# Designing a minibinder against bacterial lumazine synthase

A tryptophan set among acidic residues on a helix is the landmark of this site on bacterial 6,7-dimethyl-8-ribityllumazine synthase, an enzyme of riboflavin biosynthesis. An 89-residue minibinder meets the site with its helices 3 and 4.

Target sequence: MKEIKAVVTESNNTFPIALVVSTFNRSITNALKEGALSRLAELGFNANDITLVEVPGAVEIPFVVQLLAKKGLVHSIIALGAVIRGETSHYDYVCEQVSQGCQRVMLDFNIPVIFGVLTTEDEEQAWDRLGGKHGHKGRDMADCAVMMHSIQQQLR

Starting binder: HRKTAEESVREAFSQLSEEEKAELFEANARLRRAEGENERLRRRAELFAAGERLQERLQEILGASTEKERARATRASRIVLEEELERRR

In silico complex, binder last:
Amino acid sequence: MKEIKAVVTESNNTFPIALVVSTFNRSITNALKEGALSRLAELGFNANDITLVEVPGAVEIPFVVQLLAKKGLVHSIIALGAVIRGETSHYDYVCEQVSQGCQRVMLDFNIPVIFGVLTTEDEEQAWDRLGGKHGHKGRDMADCAVMMHSIQQQLR
Amino acid sequence: HRKTAEESVREAFSQLSEEEKAELFEANARLRRAEGENERLRRRAELFAAGERLQERLQEILGASTEKERARATRASRIVLEEELERRR
């Protein structure tokens, strides 16, 4: 049995990465961003490894993710955003559009697109994913990006 | 009258010793003095970690034990810590 394991290393396996962050629900999405950036710094990423793009809302994320994937300058993309039920009557539509759009880019361009968009019933559920007992979603997405890059390198 | 989560967190924060607050404010001061993007990235990570530790301490003071209580405290703590950092600019 051949086993491919994701490796999270501390400092010598960094790569060009992008973060695409929506600004709707800014306090939540800023917390996501800071957690992801904090973890990338701990893992040895430098500022010149990181491309940060802010977009107005979660629905704009897949367009920018595709632009970045098409340019070919980054090896992985982290999508960060928040969609809260009750702020729009189109909650399910927005969630499907964002998730399906990001998945399409990942499969069409063979690039890890890490889906860090919170889709919750209310703000309190979102904040529960941003520190404390259940961990920090932004930090988890950075770990996921490194893990997927490792897997991709081993399977290339 | 009933206190908001933010008012409760502000009271808890005001009751902390200067030693308990020092890590946060020292990390912020280092970020403000940082030169170059790499140092700023590292100092942002340090400030984030200091904020997380202080947020955890505030949750303990407030007795936040349920998922909803922790979530409210997390949100309120973020707001209050940002306010306190701004006041010290």

All structures and outcomes here are computational predictions, not measurements. Each trial alters the incumbent, the best design so far, and its changes carry forward only where stated.

## Trial 1: phenylalanine 48 to arginine, arginine 78 to valine

On binder helix 3, Phe48 lies across the target's Glu34, Gly35, Ser38, His136 and Arg139; on helix 4, Arg78 meets target Ala31 and Trp127. The changes are predicted to destabilize the complex greatly. Arg48 keeps only target Glu34 and Gly35, and Val78 only Trp127, so lost surface coverage is the likely cost.

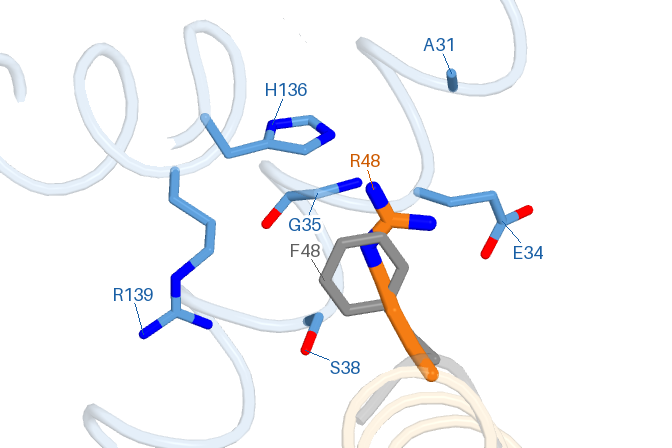
Phenylalanine 48 (gray) to arginine (orange), with target residues including Glu34, Ser38 and His136 in blue. The close-ups each come from a single predicted structure, whose polar contacts are dashed; the text follows the consensus of the predictions, so the two can differ.

## Trial 2: leucine 41 to isoleucine, threonine 74 to methionine

The binder's Leu41, on helix 3, rests against target Leu37, Ala41 and Asn46, and its Thr74, on helix 4, against Trp127. A large destabilization is predicted. Ile41 touches only target Ala41 and Ala47, while Met74 trades Trp127 for Gly131. Branching near the backbone may suit position 41 poorly.

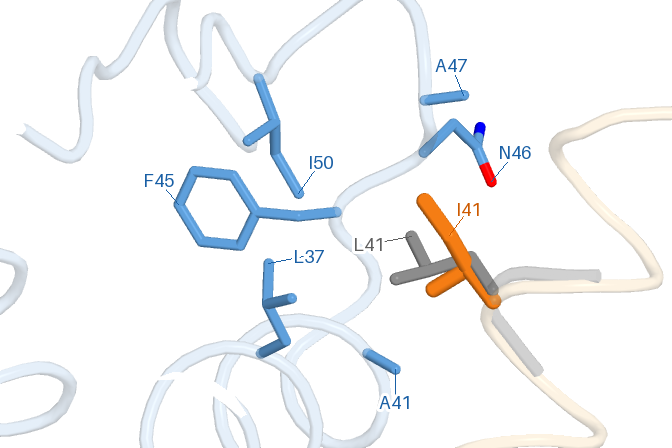
Leucine 41 to isoleucine, near target Leu37, Ala41 and Ala47.

## Trial 3: glutamate 37 to phenylalanine, arginine 72 to methionine

Binder Glu37, on helix 3, grazes target Ala47; Arg72, on helix 4, forms a salt bridge with target Glu124. This pair is predicted to destabilize the complex severely. Both replacements merely brush those partners, suggesting that a charge pair is lost without compensation.

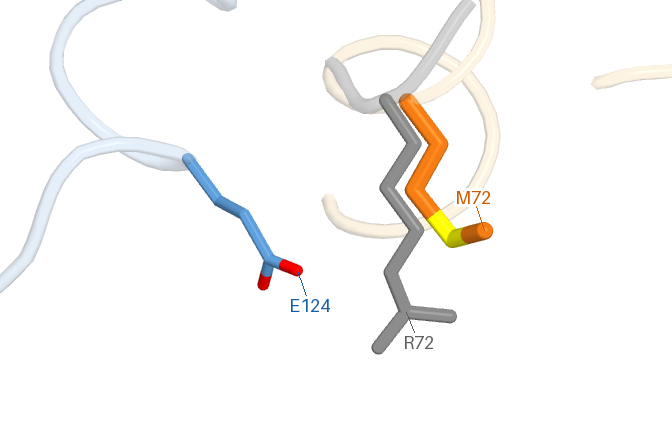
Arginine 72 to methionine, beside target Glu124.

## Trial 4: phenylalanine 48 to serine, arginine 75 to leucine

Binder Phe48 covers the patch around target Gly35, while Arg75, on helix 4, pairs with target Glu123 and leans on Trp127. The predicted complex is much less stable. Leu75 keeps only the tryptophan contact, and Ser48 hardly reaches target Glu34 and Ser38, probably being too small to replace a ring.

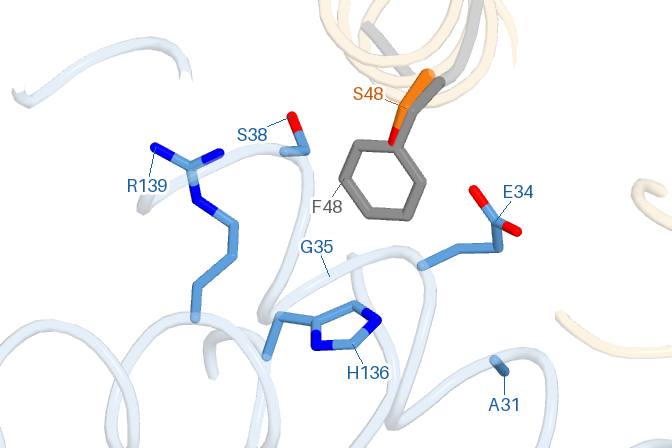
Phenylalanine 48 to serine, near target Glu34, Gly35 and Ser38.

## Trial 5: glutamate 37 to aspartate, leucine 41 to lysine, glutamate 52 to aspartate

On binder helix 3, Leu41 contacts target Leu37, Ala41 and Asn46, Glu37 skims target Ala47, and Glu52 skims the target's Gly131 loop. The changes are predicted to destabilize the complex greatly. The binder cannot be placed reliably, so its contacts are unknown. A charge facing the nonpolar patch is one plausible cause.

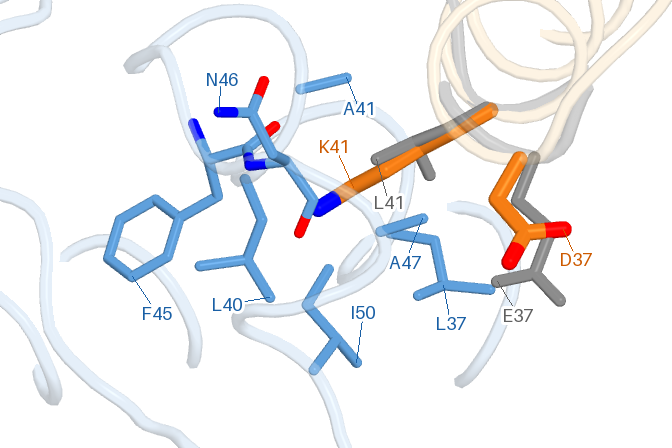
Leucine 41 to lysine and glutamate 37 to aspartate, overlaid on the incumbent's pose near target Leu37, Ala41 and Ala47.

## Trial 6: glutamate 67 to alanine, alanine 71 to serine, arginine 75 to methionine

On binder helix 4, Glu67 sits against the target's like-charged Asp128, Ala71 touches target Glu124 and Asp128, and Arg75 pairs with target Glu123. Predicted stability is essentially unchanged. Ala67 removes the repulsion, Ser71 hydrogen-bonds to the target's Glu124 backbone, and Met75 retains target Trp127 but loses the salt bridge. Gains and losses may cancel.

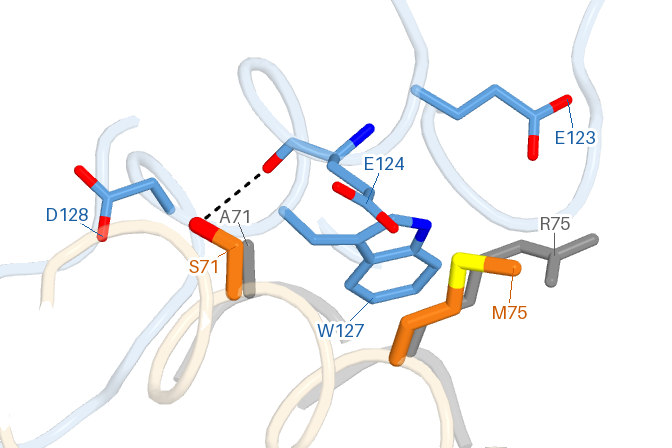
Alanine 71 to serine and arginine 75 to methionine, near target Glu123, Glu124 and Trp127.

## Trial 7: leucine 41 to valine, lysine 68 to arginine

Binder Leu41 reaches target Leu37, Ala41 and Asn46; Lys68, on helix 4, just brushes target Glu124. Together the changes are predicted to destabilize the complex. Arg68 gains a salt bridge to Glu124, but Val41 loses target Leu37 and Asn46, and binder Arg44 loses its bridge to target Glu34. Valine may be too short here.

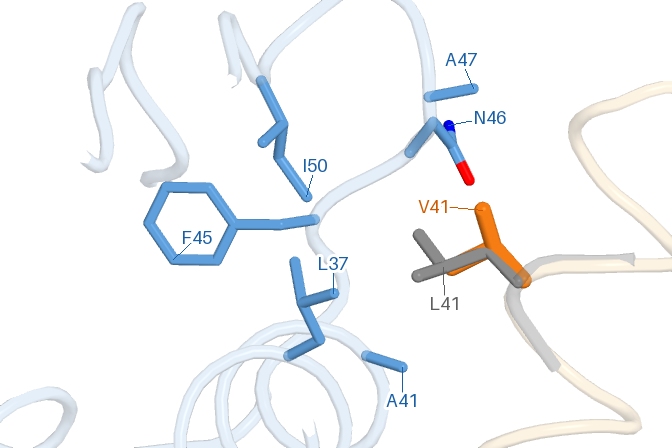
Leucine 41 to valine, near target Leu37, Ala41 and Asn46.

## Trial 8: asparagine 38 to serine, leucine 41 to glutamate

Binder Asn38 touches target Asn46 and hydrogen-bonds to the Ala47 backbone, one turn from where Leu41 meets target Leu37 and Ala41. Strong destabilization is predicted, with no dependable binding arrangement. As with lysine, charge at position 41 may be responsible, although neither trial isolates it.

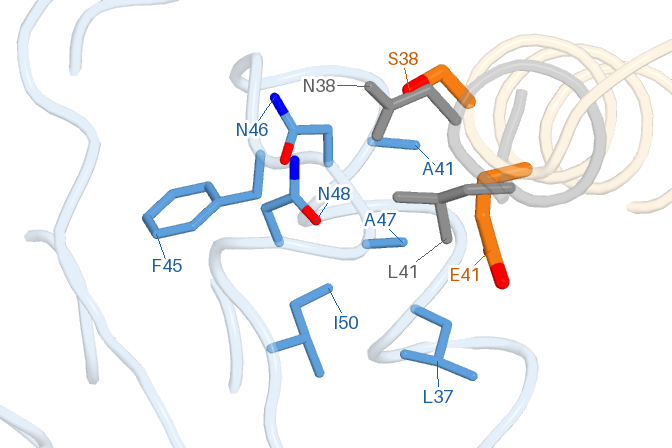
Leucine 41 to glutamate and asparagine 38 to serine, near target Leu37, Asn46 and Ala47.

## Trial 9: threonine 74 to leucine, arginine 75 to tyrosine

Both binder residues lie against target Trp127, and Arg75 also pairs with target Glu123. The complex is predicted to be about as stable as before. Leu74 shifts to target Gly131, while Tyr75 stays on Trp127 without the salt bridge, which appears dispensable.

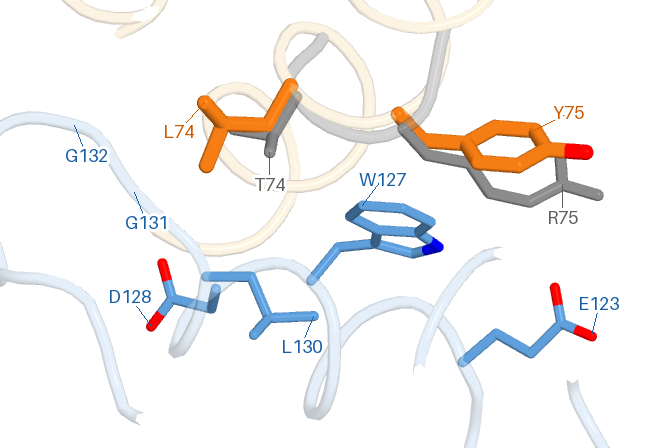
Threonine 74 to leucine and arginine 75 to tyrosine, near target Glu123, Trp127 and Gly131.

## Trial 10: glutamine 55 to lysine

Gln55, on binder helix 3, lightly touches target Leu130 and Gly131. The change is predicted to stabilize the complex and joins the incumbent. Lys55 has no consistent partner. Elsewhere, binder Glu37 settles on target Ala47, Gln59 hydrogen-bonds to the target's Lys133 backbone, and Leu41 loses target Leu37. Direct contacts do not explain the gain.

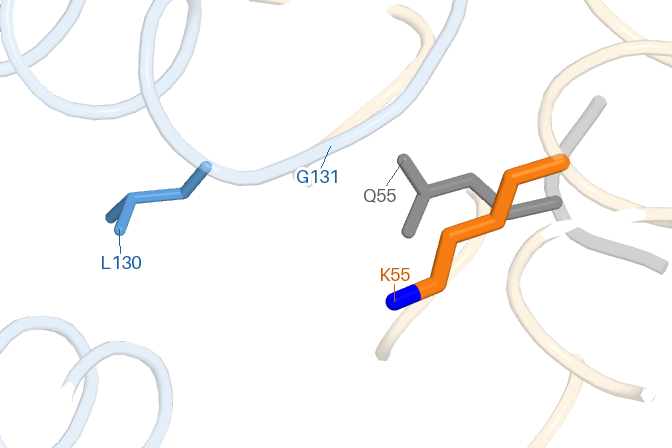
Glutamine 55 to lysine, near target Leu130 and Gly131.

## Trial 11: phenylalanine 48 to tyrosine, glutamate 67 to valine, alanine 71 to glycine

Binder Phe48 covers the target's Gly35 patch, Glu67 abuts target Asp128, and Ala71 touches target Glu124, Trp127 and Asp128. The prediction is a more stable complex, so all three changes carry forward.

Tyr48 hydrogen-bonds to target His136 but loses Arg139, Val67 rests on target Gln125 and Asp128, and Gly71 makes little contact. Relief of charge repulsion may contribute, though it brings no net gain in trial 6.

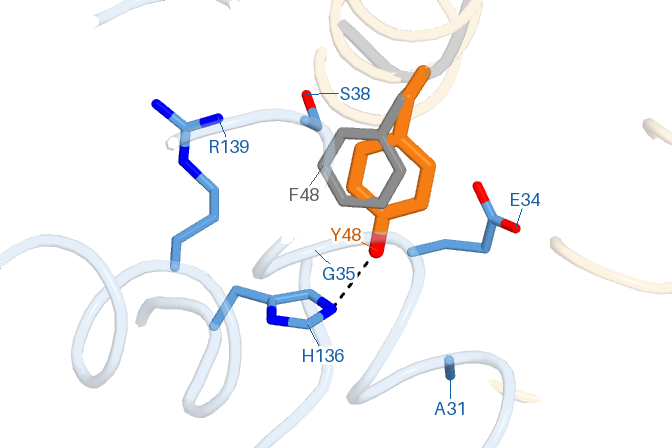
Phenylalanine 48 to tyrosine, near target Gly35, His136 and Arg139.

## Trial 12: glutamate 37 to tryptophan, valine 67 to tyrosine, arginine 70 to asparagine

Binder Glu37 meets target Ala47, and Val67 meets target Gln125 and Asp128. Arg70, on helix 4, touches target His134 and forms a salt bridge with Asp128. These changes are predicted to destabilize the complex. Tyr67 and Asn70 hydrogen-bond to target Asp122 and Asp128 respectively, but Trp37 scarcely engages. Reduced packing against target His134 and Ala47 may outweigh the new bonds.

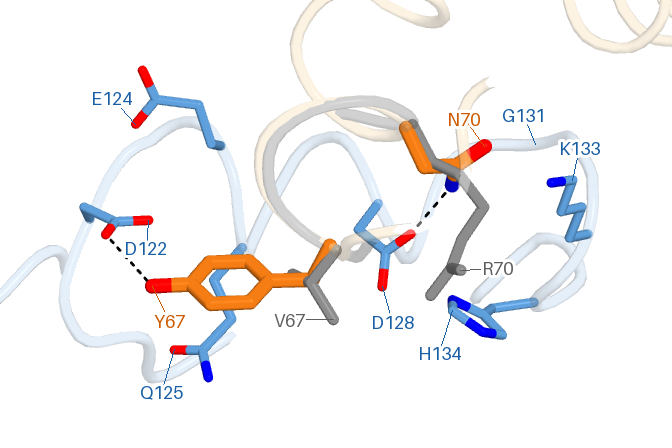
Valine 67 to tyrosine and arginine 70 to asparagine, near target Asp122, Asp128 and His134.

## Trial 13: arginine 70 to proline, arginine 78 to lysine

Binder Arg70 engages target Asp128 and His134, while Arg78 spans target Ala31 and Trp127. Predicted stability falls sharply. Pro70 only grazes the target, and Lys78 loses Ala31. Proline, lacking a backbone amide hydrogen, may also disturb helix 4.

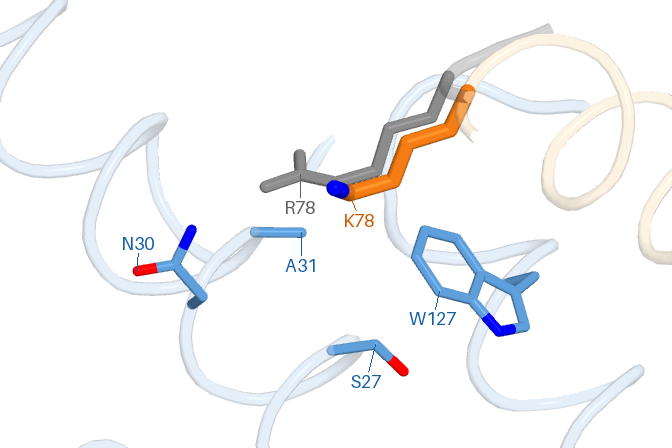
Arginine 78 to lysine, near target Ala31 and Trp127.

## Trial 14: arginine 42 to lysine

Arg42, on binder helix 3, hydrogen-bonds to target Asn46. This change alone is predicted to destabilize the complex greatly. Lys42 finds no lasting contact despite its matching charge, suggesting that arginine's reach and hydrogen-bonding geometry matter.

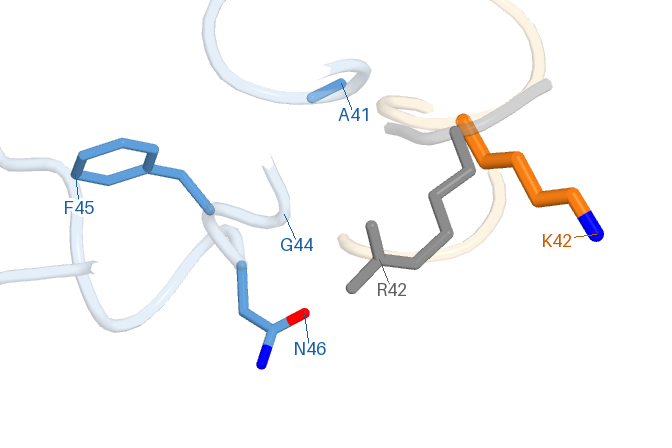
Arginine 42 to lysine, near target Phe45 and Asn46.

## Trial 15: alanine 45 to glutamine

Ala45, on binder helix 3, sits against target Ser38. A destabilized complex is predicted. Gln45 adds contact with target Ala41 and a hydrogen bond to Glu42, but other binder residues lose contacts, including Tyr48's packing against target His136. The longer side chain may nudge the helix out of place.

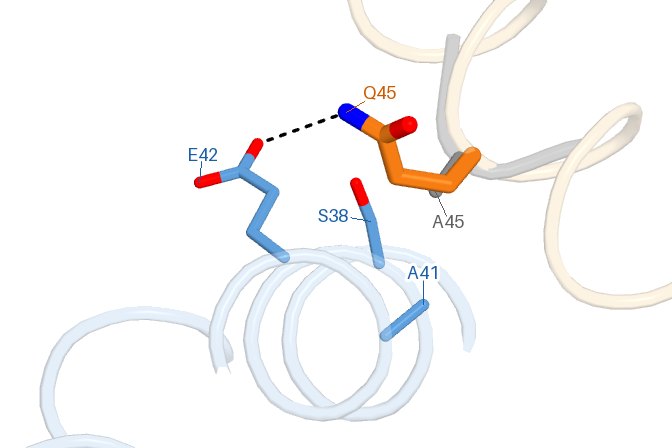
Alanine 45 to glutamine, near target Ser38, Ala41 and Glu42.

## Trial 16: glutamate 37 to alanine, glutamate 56 to proline

These helix 3 glutamates touch target Ala47 and Gly132 respectively. Predicted stability holds roughly level. Ala37 makes only glancing contact and Pro56 keeps target Gly132, so neither carboxylate seems essential.

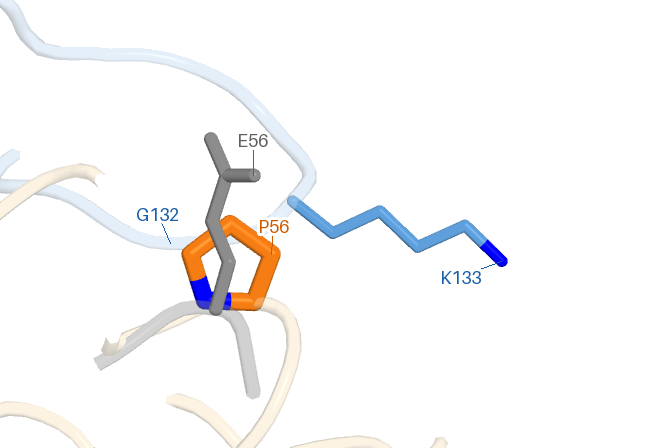
Glutamate 56 to proline, near target Gly132 and Lys133.

## Trial 17: arginine 70 to histidine

Binder Arg70 pairs with target Asp128 and lies against His134. The change is predicted to be about neutral. His70 hydrogen-bonds to the target's Asp128 side chain and the backbone of Asp128, Gly131 and Lys133, while retaining His134. That network plausibly replaces the salt bridge.

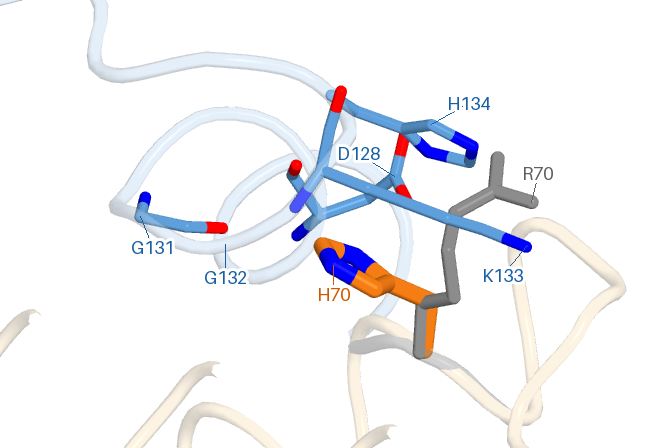
Arginine 70 to histidine, near target Asp128, Lys133 and His134.

## Trial 18: leucine 41 to phenylalanine, tyrosine 48 to phenylalanine

The incumbent's Leu41 touches target Ala41 and Asn46, and its Tyr48 hydrogen-bonds to target His136. The pair is predicted to stabilize the complex and is kept. Phe41 additionally reaches target Leu37, Ala47 and Ile50, while Phe48 gives up the hydrogen bond and regains target Arg139. Binder Arg78 replaces Arg44 as the partner of target Glu34. Fuller nonpolar packing is a likely reason, though neither change is tested alone.

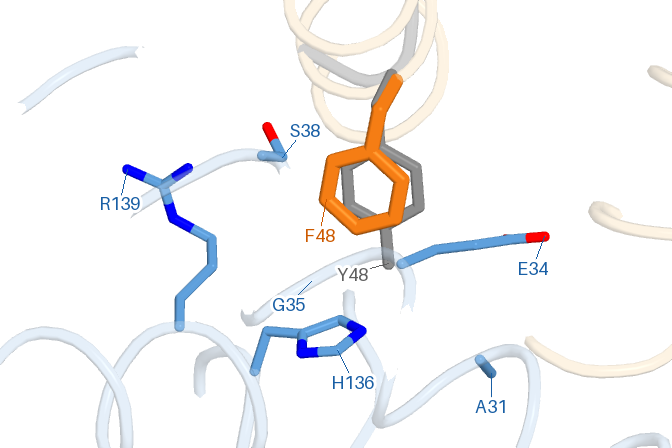
Tyrosine 48 to phenylalanine, near target Gly35, His136 and Arg139.

## The final design

The best design comes from trial 18 and is predicted to form a far more stable complex than the starting binder. It carries leucine 41 to phenylalanine, glutamine 55 to lysine, glutamate 67 to valine and alanine 71 to glycine.

Final binder: HRKTAEESVREAFSQLSEEEKAELFEANARLRRAEGENERFRRRAELFAAGERLKERLQEILGASTVKERGRATRASRIVLEEELERRR

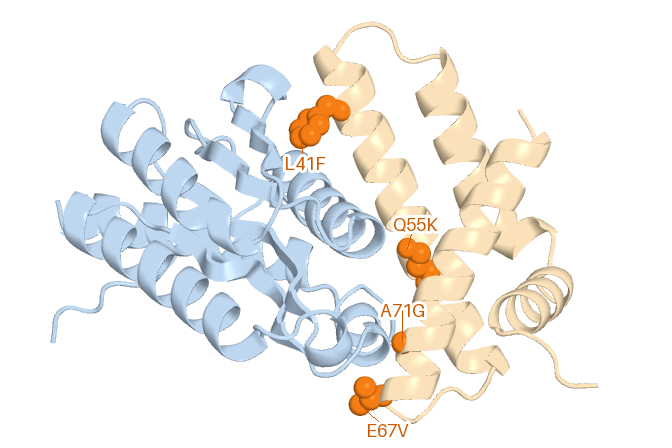
The final complex, with the target pale blue, the binder pale orange and side chains that differ from the start as orange spheres.

## What this target wants from a binder

On binder helix 3, the predictions favor phenylalanine at 41 against target Leu37 and Ile50, arginine at 42 for target Asn46, a small residue at 45 against target Ser38, and an aromatic ring at 48 over target Gly35. Lysine at 55 is also favored, for unclear reasons. Single changes support the preferences at 42, 45 and 55; those at 41 and 48 are inferred from combinations.

On helix 4, they favor an uncharged residue at 67 beside target Asp128, and arginine or histidine at 70 to reach target Asp128 and His134. The best design also keeps Arg72 for target Glu124 and Arg78 across target Ala31 and Trp127, while position 75 appears more tolerant. Apart from histidine at 70, this evidence comes from combined changes.

The predictions argue against charged or beta-branched residues at binder position 41, lysine at 42, added bulk at 45, losing the ring at 48, and proline at 70.